The target is the NH(3)-dependent NAD(+) synthetase from Candidatus Bathyarchaeota.

Target sequence: MGAYLLSFLDKILDFDVGEVVDRLCFLVRRFVDEAKVNGVVLGMSGGVDSTTTAYLCVKALGKDKVKVLFMPESETFNPEDFEDVKNAANNLGLDVVKTDISNVYRAFLETIPFSDPKNFKVNGNLKSRIRMATLYYFANKFGLLVTGSSNKTELLTGYYTKWGDEASDMLPLGSLYKTQVKKLASYLNIPKKIIDKTPTAGLWVGQTDEDELGVKYEVLDQILYGLVDLKLNPELVAEKLKISFEVVEKVKGMVEASMHKRCMPPILEIF

Starting minibinder sequence: MKREFEREFLRTGSPRARRLYRRAKRARRAWRRFIRSGRGDDPRAEYYFQLIQRLERELEAEGYSRHEIIFLVLRN

Backbone model:
Amino acid sequence: MGAYLLSFLDKILDFDVGEVVDRLCFLVRRFVDEAKVNGVVLGMSGGVDSTTTAYLCVKALGKDKVKVLFMPESETFNPEDFEDVKNAANNLGLDVVKTDISNVYRAFLETIPFSDPKNFKVNGNLKSRIRMATLYYFANKFGLLVTGSSNKTELLTGYYTKWGDEASDMLPLGSLYKTQVKKLASYLNIPKKIIDKTPTAGLWVGQTDEDELGVKYEVLDQILYGLVDLKLNPELVAEKLKISFEVVEKVKGMVEASMHKRCMPPILEIF
Amino acid sequence: MKREFEREFLRTGSPRARRLYRRAKRARRAWRRFIRSGRGDDPRAEYYFQLIQRLERELEAEGYSRHEIIFLVLRN
């Protein structure tokens, strides 16, 4: 009887999801207990990552220790996303604090010299940083920790706003690839509509993660697994995945170029 | 498929790696018993969790990836 070799995706997804959830909940609870705070606050966008984070936090801490903000702004507001947030929060027994950032965002653009309303990426980063500041104001006022929703795929590729959406006191999903997060979401009974939603940062109209990354998450996670977890050279990764070397090198370049986002600012030693 | 990977690990792993694997698996089961019975606040839950983490780091030192240790090798 011959053994069958698992694909990289099969290996990535071959885990006891219940135990992973138990581990994450234990870690979240321990971190919050050691910080001696009243709970956590997070942003919910209607996407799978923030929804999964909210479900995990409620499972770990109980609903009374979890606060959720929905922070829309007028350029990208999607009523469907708000309905998804309300439905998920209702399933968790949570109230949603709606905190519209439109006026603050506009005031920033009106104040900043040389601002350009058509520079969607730069302005998107601003929106993300406004949301970060909003979360920390709420956290400081109520004695909470800010919980981020960044996953391992985003952290490795640098697909987040530096000092924006990754800026948090903890990242419960940070050790999980995007495809693994979706498996957790299914286990947690998150609505399939949210799980199957096209991934987007939602920073401008028409934005999708996979358009910006240039590769589907199922392929991207396998490239990252090969390069980062297995430490294979890019040629071998391309061969094993039956994809072009150029695609693997592009992903490797994203990982290398974004290293500064994963580090605290270096202290320039003069002594 | 899971059982096949566990048998191959147990058959091909060094004596030290096999001992570490078995200890980690027992510690994971003990820890999870506390969690699933609502006793996550018991100091023994923290003890077993720290033991799991130590044994998993020792398995990494034996040449196994974090993914292999957590998701493939140390499953039930």

All structures and effects on binding are computed, not measured.

## Mutant 1

With Phe5Tyr, Gln53Glu and His67Asn in the starting binder, predicted affinity increases. Tyr5 gains packing against target Lys11, and Glu53 turns a marginal contact with target Arg30 into a salt bridge. Asn67 rests on target Tyr225, as histidine did, and adds a hydrogen bond to Asp229. Any of these could contribute, and the mutant becomes the baseline.

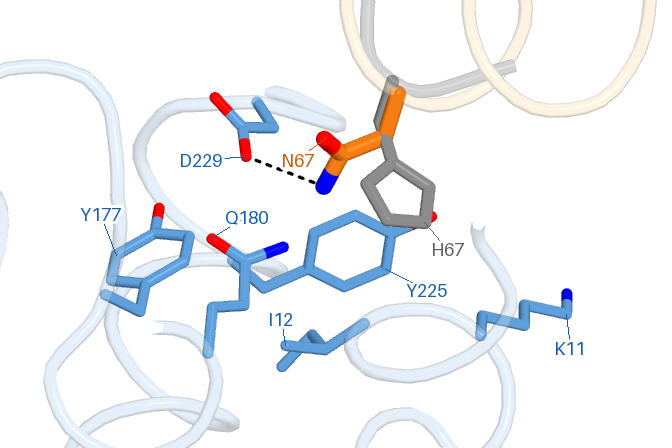
His67Asn near target Tyr225 and Asp229, with the old side chain gray, the new one orange and target residues blue. These views use one predicted model apiece and draw its polar contacts as dashes; some don't hold up in repeat predictions, and the text doesn't count them.

## Mutant 2

Leu74Phe with Asn76Arg is favored by the calculation. Phe74 keeps leucine's contacts with target Glu19 and Arg23, perhaps covering them more fully. Where asparagine only grazed target Asp16, Arg76 hydrogen-bonds to it through the backbone and also lies against Glu19. Both replacements are carried forward.

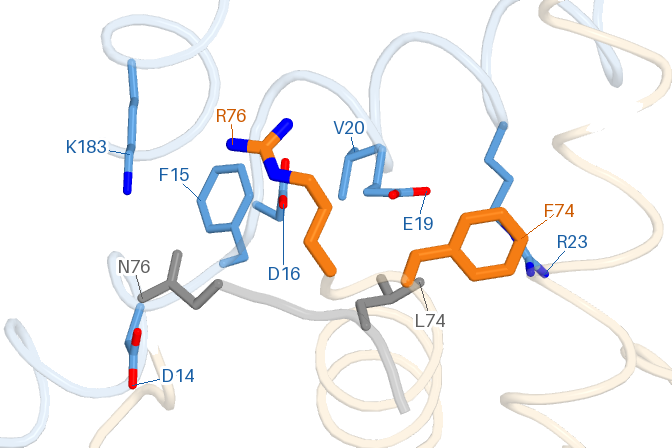
Leu74Phe and Asn76Arg with target Asp16, Glu19 and Arg23.

## Mutant 3

Ala30Ile, Trp31Phe and Phe71Leu together are strongly disfavored, and the binder cannot be placed reliably. In the baseline, Trp31 in helix 2 lies against target Asp22, Arg23 and Phe26, while Phe71 in helix 4 meets target Phe15, Val20 and Gln180. Binder Ala30 has no stable contact. Shrinking either aromatic residue may cost packing.

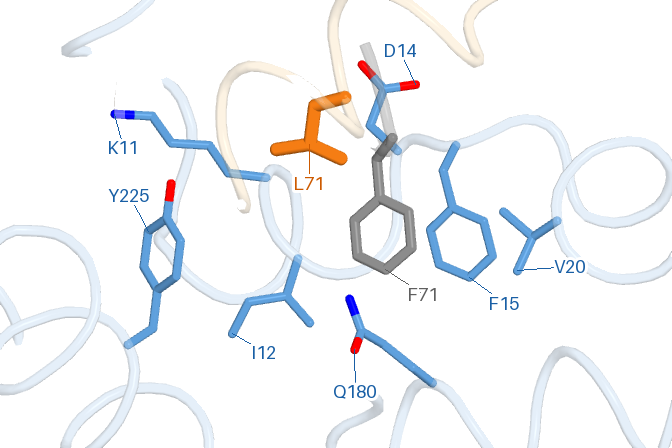
Phe71Leu among target Phe15, Val20 and Gln180.

## Mutant 4

When Trp31Phe is paired with Ile70Trp, predicted affinity decreases sharply. No dependable complex emerges, so the fate of Ile70's contact with target Arg23 is unknown. Trp31Phe, shared with the previous mutant, is a plausible cause, although it is not isolated.

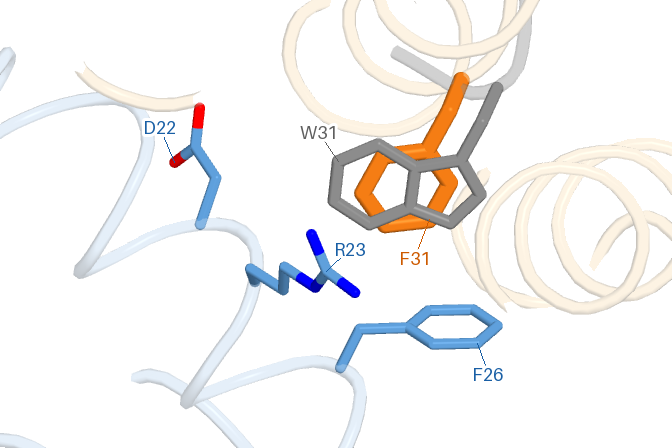
Trp31Phe beside target Asp22, Arg23 and Phe26.

## Mutant 5

Arg33Ala, Ile70Trp and Arg75Gly increase predicted affinity. Binder position 70 trades target Arg23 for Phe15, Val20 and Leu176, a hydrophobic patch that should suit an indole ring. Gly75 gives up arginine's salt bridge and hydrogen bond to target Asp14, while neighboring Phe74 gains a backbone hydrogen bond with target Asp16. Binder position 33 remains out of contact.

All three replacements join the baseline. This adds to the suspicion of Trp31Phe in Mutant 4, although Trp70 might fit only alongside Gly75.

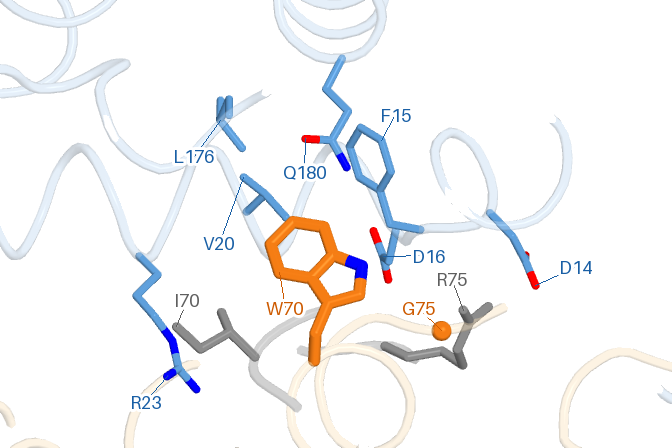
Ile70Trp and Arg75Gly with target Asp14, Phe15, Val20 and Leu176.

## Mutant 6

The calculation disfavors Glu6Phe, Arg36Ser and Asn67Asp. Ser36 loses the salt bridge to target Asp22. Asp67 keeps the hydrogen bond to target Tyr225 but no longer packs against Asp229, possibly through charge repulsion. Binder Trp70 also loses target Leu176, while binder position 6 stays outside the interface.

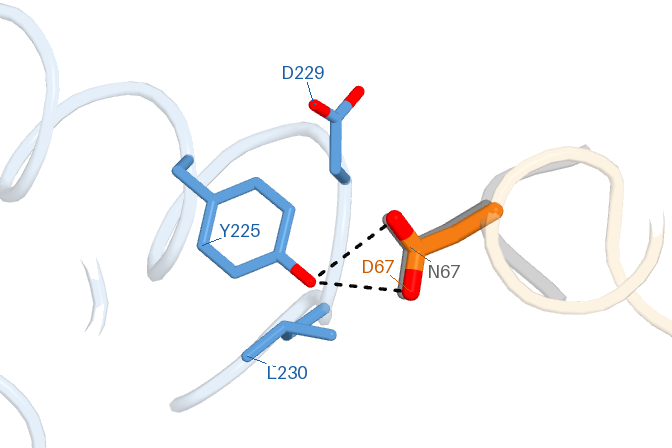
Asn67Asp near target Tyr225, Asp229 and Leu230.

## Mutant 7

For Glu4Pro, Ile35Val and Gly40Met, predicted affinity increases. Loop residue Gly40 only brushed target Phe26, whereas methionine lies across Phe26, Arg29 and Ala60. The smaller Val35 keeps target Asp22 but leaves Phe26, and Pro4 makes no lasting contact. Methionine's added nonpolar packing is the likeliest explanation, and the whole set enters the baseline.

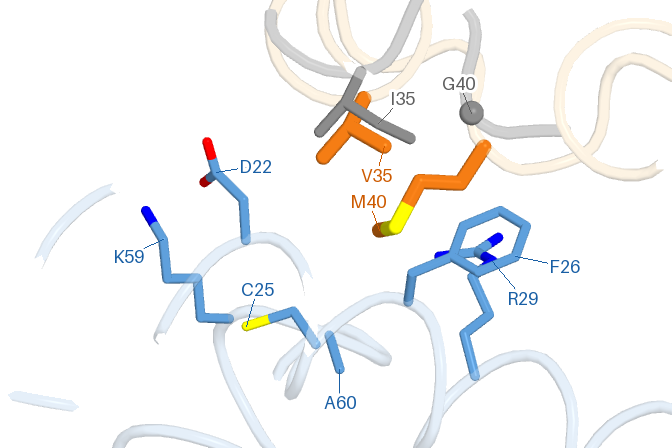
Gly40Met and Ile35Val with target Asp22, Phe26, Arg29 and Ala60.

## Mutant 8

Tyr5Met, Phe49Gln and Arg76Gln cause a large decrease in predicted affinity, leaving the binder's position uncertain. In the baseline, Phe49 in helix 3 sits against target Arg23, Phe26, Leu27 and Arg30, where polar glutamine is probably a poor substitute. Gln76 also lacks the charge that paired with target Asp14. Binder Tyr5 had only marginal contacts to lose.

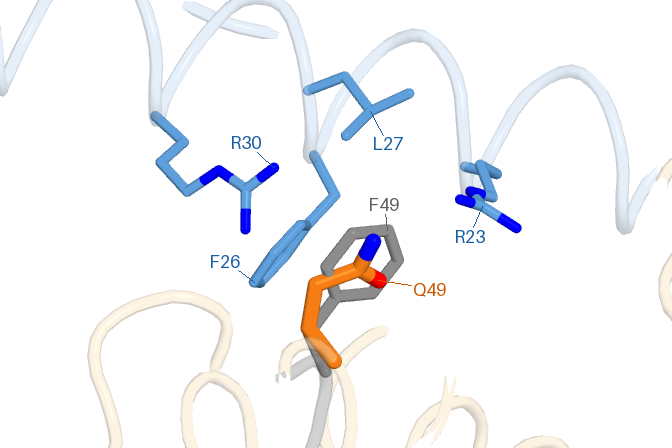
Phe49Gln among target Arg23, Phe26, Leu27 and Arg30.

## Mutant 9

The combination of Tyr5Arg, Met40Asp and Arg76Tyr is disfavored by the calculation. Asp40 gains a salt bridge to target Arg29 but no longer reaches Ala60. Tyr76 lies along target Asp14, Phe15 and Asp16 without arginine's salt bridge, and Arg5 finds no stable partner. The new ion pair apparently does not offset the losses.

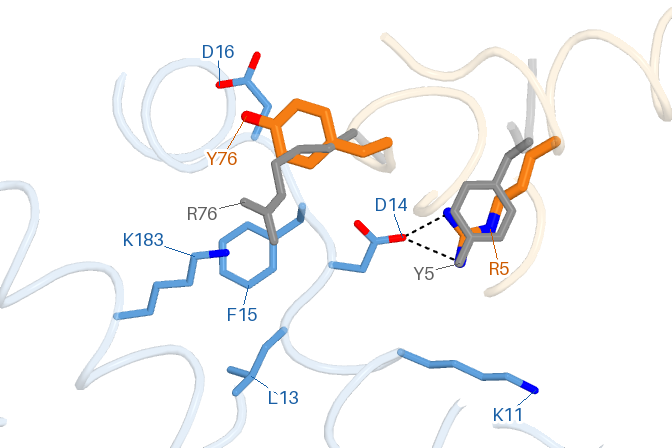
Arg76Tyr and Tyr5Arg near target Lys11, Asp14, Phe15 and Asp16.

## Mutant 10

With Tyr5Arg, Glu46Tyr and Gly75Lys, predicted affinity decreases steeply. Tyr46 exchanges the salt bridge to target Arg30 for packing against Phe26 and Arg30 and a hydrogen bond to Asp33. Arg5 and Lys75 both gain salt bridges to target Asp14. The contacts do not readily explain so large a drop, though losing Glu46's charge or Gly75's backbone freedom may matter.

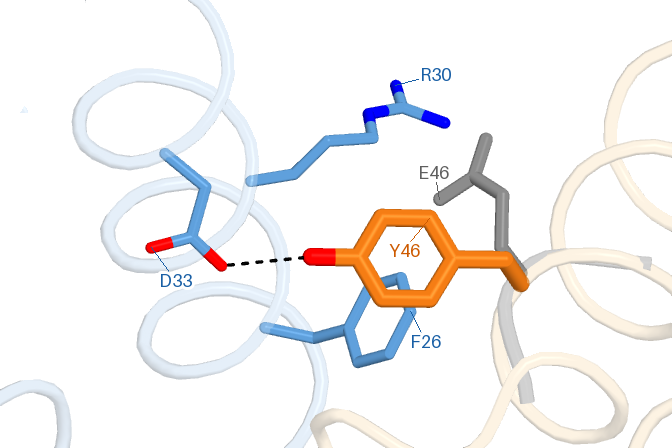
Glu46Tyr beside target Phe26, Arg30 and Asp33.

## Mutant 11

Tyr5Leu, Glu46Pro and Asn67Gln are heavily disfavored by the calculation. Pro46 removes the salt bridge to target Arg30 and may distort helix 3, where binder Ala45 loses contact with target Phe26. The longer Gln67 touches target Tyr225 and Asp229 but lacks asparagine's hydrogen bond to Tyr225. Leu5 makes no persistent contact.

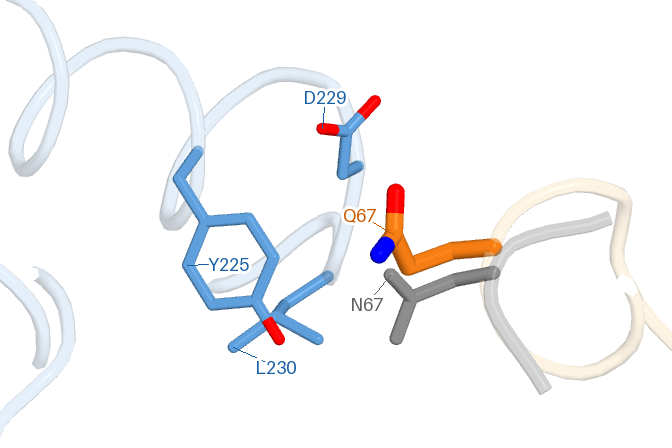
Asn67Gln near target Tyr225, Asp229 and Leu230.

## Mutant 12

Glu56Leu with Phe74Asp greatly decreases predicted affinity, and no reliable binding mode is found. Leucine cannot reproduce Glu56's salt bridge to target Arg23. Aspartate removes the ring that covered target Glu19, Val20 and Arg23, and its charge would probably be repelled by target Asp16 and Glu19.

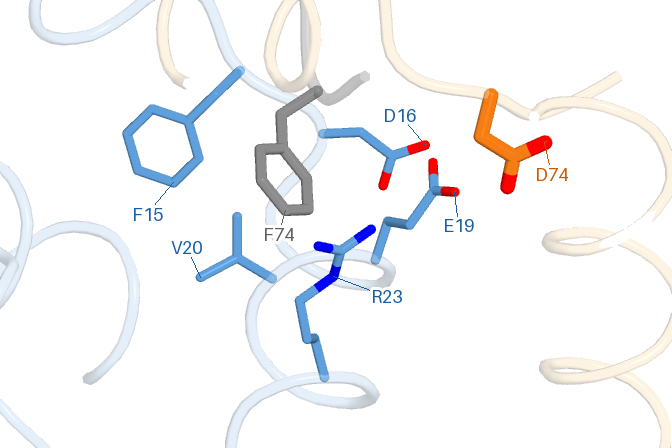
Phe74Asp laid onto the baseline pose, with target Asp16, Glu19, Val20 and Arg23.

## Mutant 13

Arg28Val, Phe49Met and Phe74Leu are strongly disfavored by the calculation. Val28 loses the salt bridge to target Glu19. Met49 keeps target Arg23, Phe26 and Leu27 but not Arg30. Leu74 retains only target Arg23, giving up Glu19, Val20 and the backbone bond to Asp16. Reduced packing and lost charge pairing could both contribute.

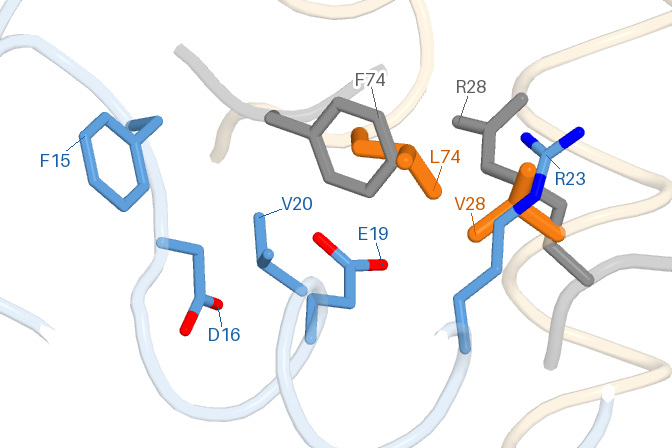
Phe74Leu and Arg28Val with target Asp16, Glu19, Val20 and Arg23.

## Mutant 14

After Arg36Lys, Ile52Arg and Phe71Tyr, predicted affinity decreases sharply. The shorter Lys36 does not maintain the salt bridge to target Asp22. Arg52 presses a like charge against target Arg23, which isoleucine scarcely reached. These changes may outweigh Tyr71's new hydrogen bond to the backbone of target Lys11 and its added contact with Tyr225.

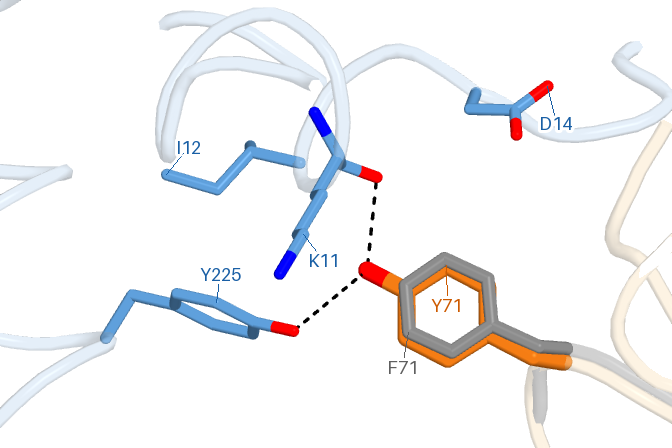
Phe71Tyr near target Lys11 and Tyr225.

## Mutant 15

Phe49Tyr, Trp70Phe and Phe74Arg are disfavored by a wide margin. Tyr49 preserves phenylalanine's contacts, but Phe70 holds only target Val20, losing Phe15 and Leu176. Arg74 merely skims the target, without the former packing or backbone hydrogen bond. Poorer anchoring of helix 4 is the likely reason, and the baseline stays unchanged.

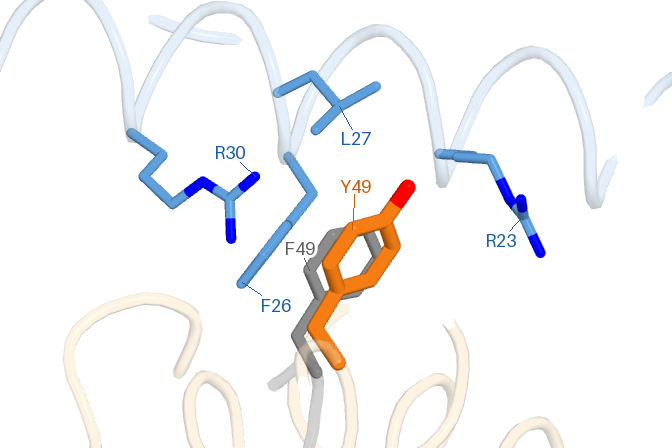
Phe49Tyr among target Arg23, Phe26, Leu27 and Arg30.

## Resulting design

Mutant 7 is the best design overall, with a confidently modelled interface and much higher predicted affinity than the start. It accumulates Glu4Pro, Phe5Tyr, Arg33Ala, Ile35Val, Gly40Met, Gln53Glu, His67Asn, Ile70Trp, Leu74Phe, Arg75Gly and Asn76Arg.

Final sequence: MKRPYEREFLRTGSPRARRLYRRAKRARRAWRAFVRSGRMDDPRAEYYFQLIERLERELEAEGYSRNEIWFLVFGR

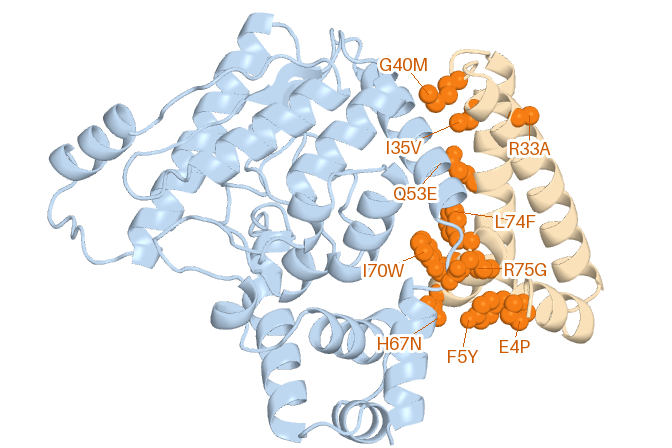
The final complex, with the target pale blue, the binder pale orange and side chains that differ from the start as orange spheres.

Because replacements are always combined, preferences at single positions are inferences. The predictions favor large nonpolar binder side chains in two areas: Trp31, Met40 and Phe49 around target Phe26, and Trp70 and Phe74 around target Val20, with Trp70 extending to Phe15 and Leu176.

Around this core, they favor complementary charges. Binder Arg28, Arg32, Arg36 and Arg76 face target Glu19, Asp22 and Asp14, while binder Asp41, Glu46, Glu53 and Glu56 face target Arg29, Arg30 and Arg23. Neutral Asn67 supplies a hydrogen bond to target Tyr225.

The predictions disfavor mutants that shrink the aromatic anchors or make them polar, put proline in helix 3, or break the salt bridges of binder Arg28, Arg36, Glu46, Glu56 or Arg76. Added like charges beside target Arg23 or Asp229 also appear best avoided, and a new salt bridge elsewhere does not necessarily compensate for such losses.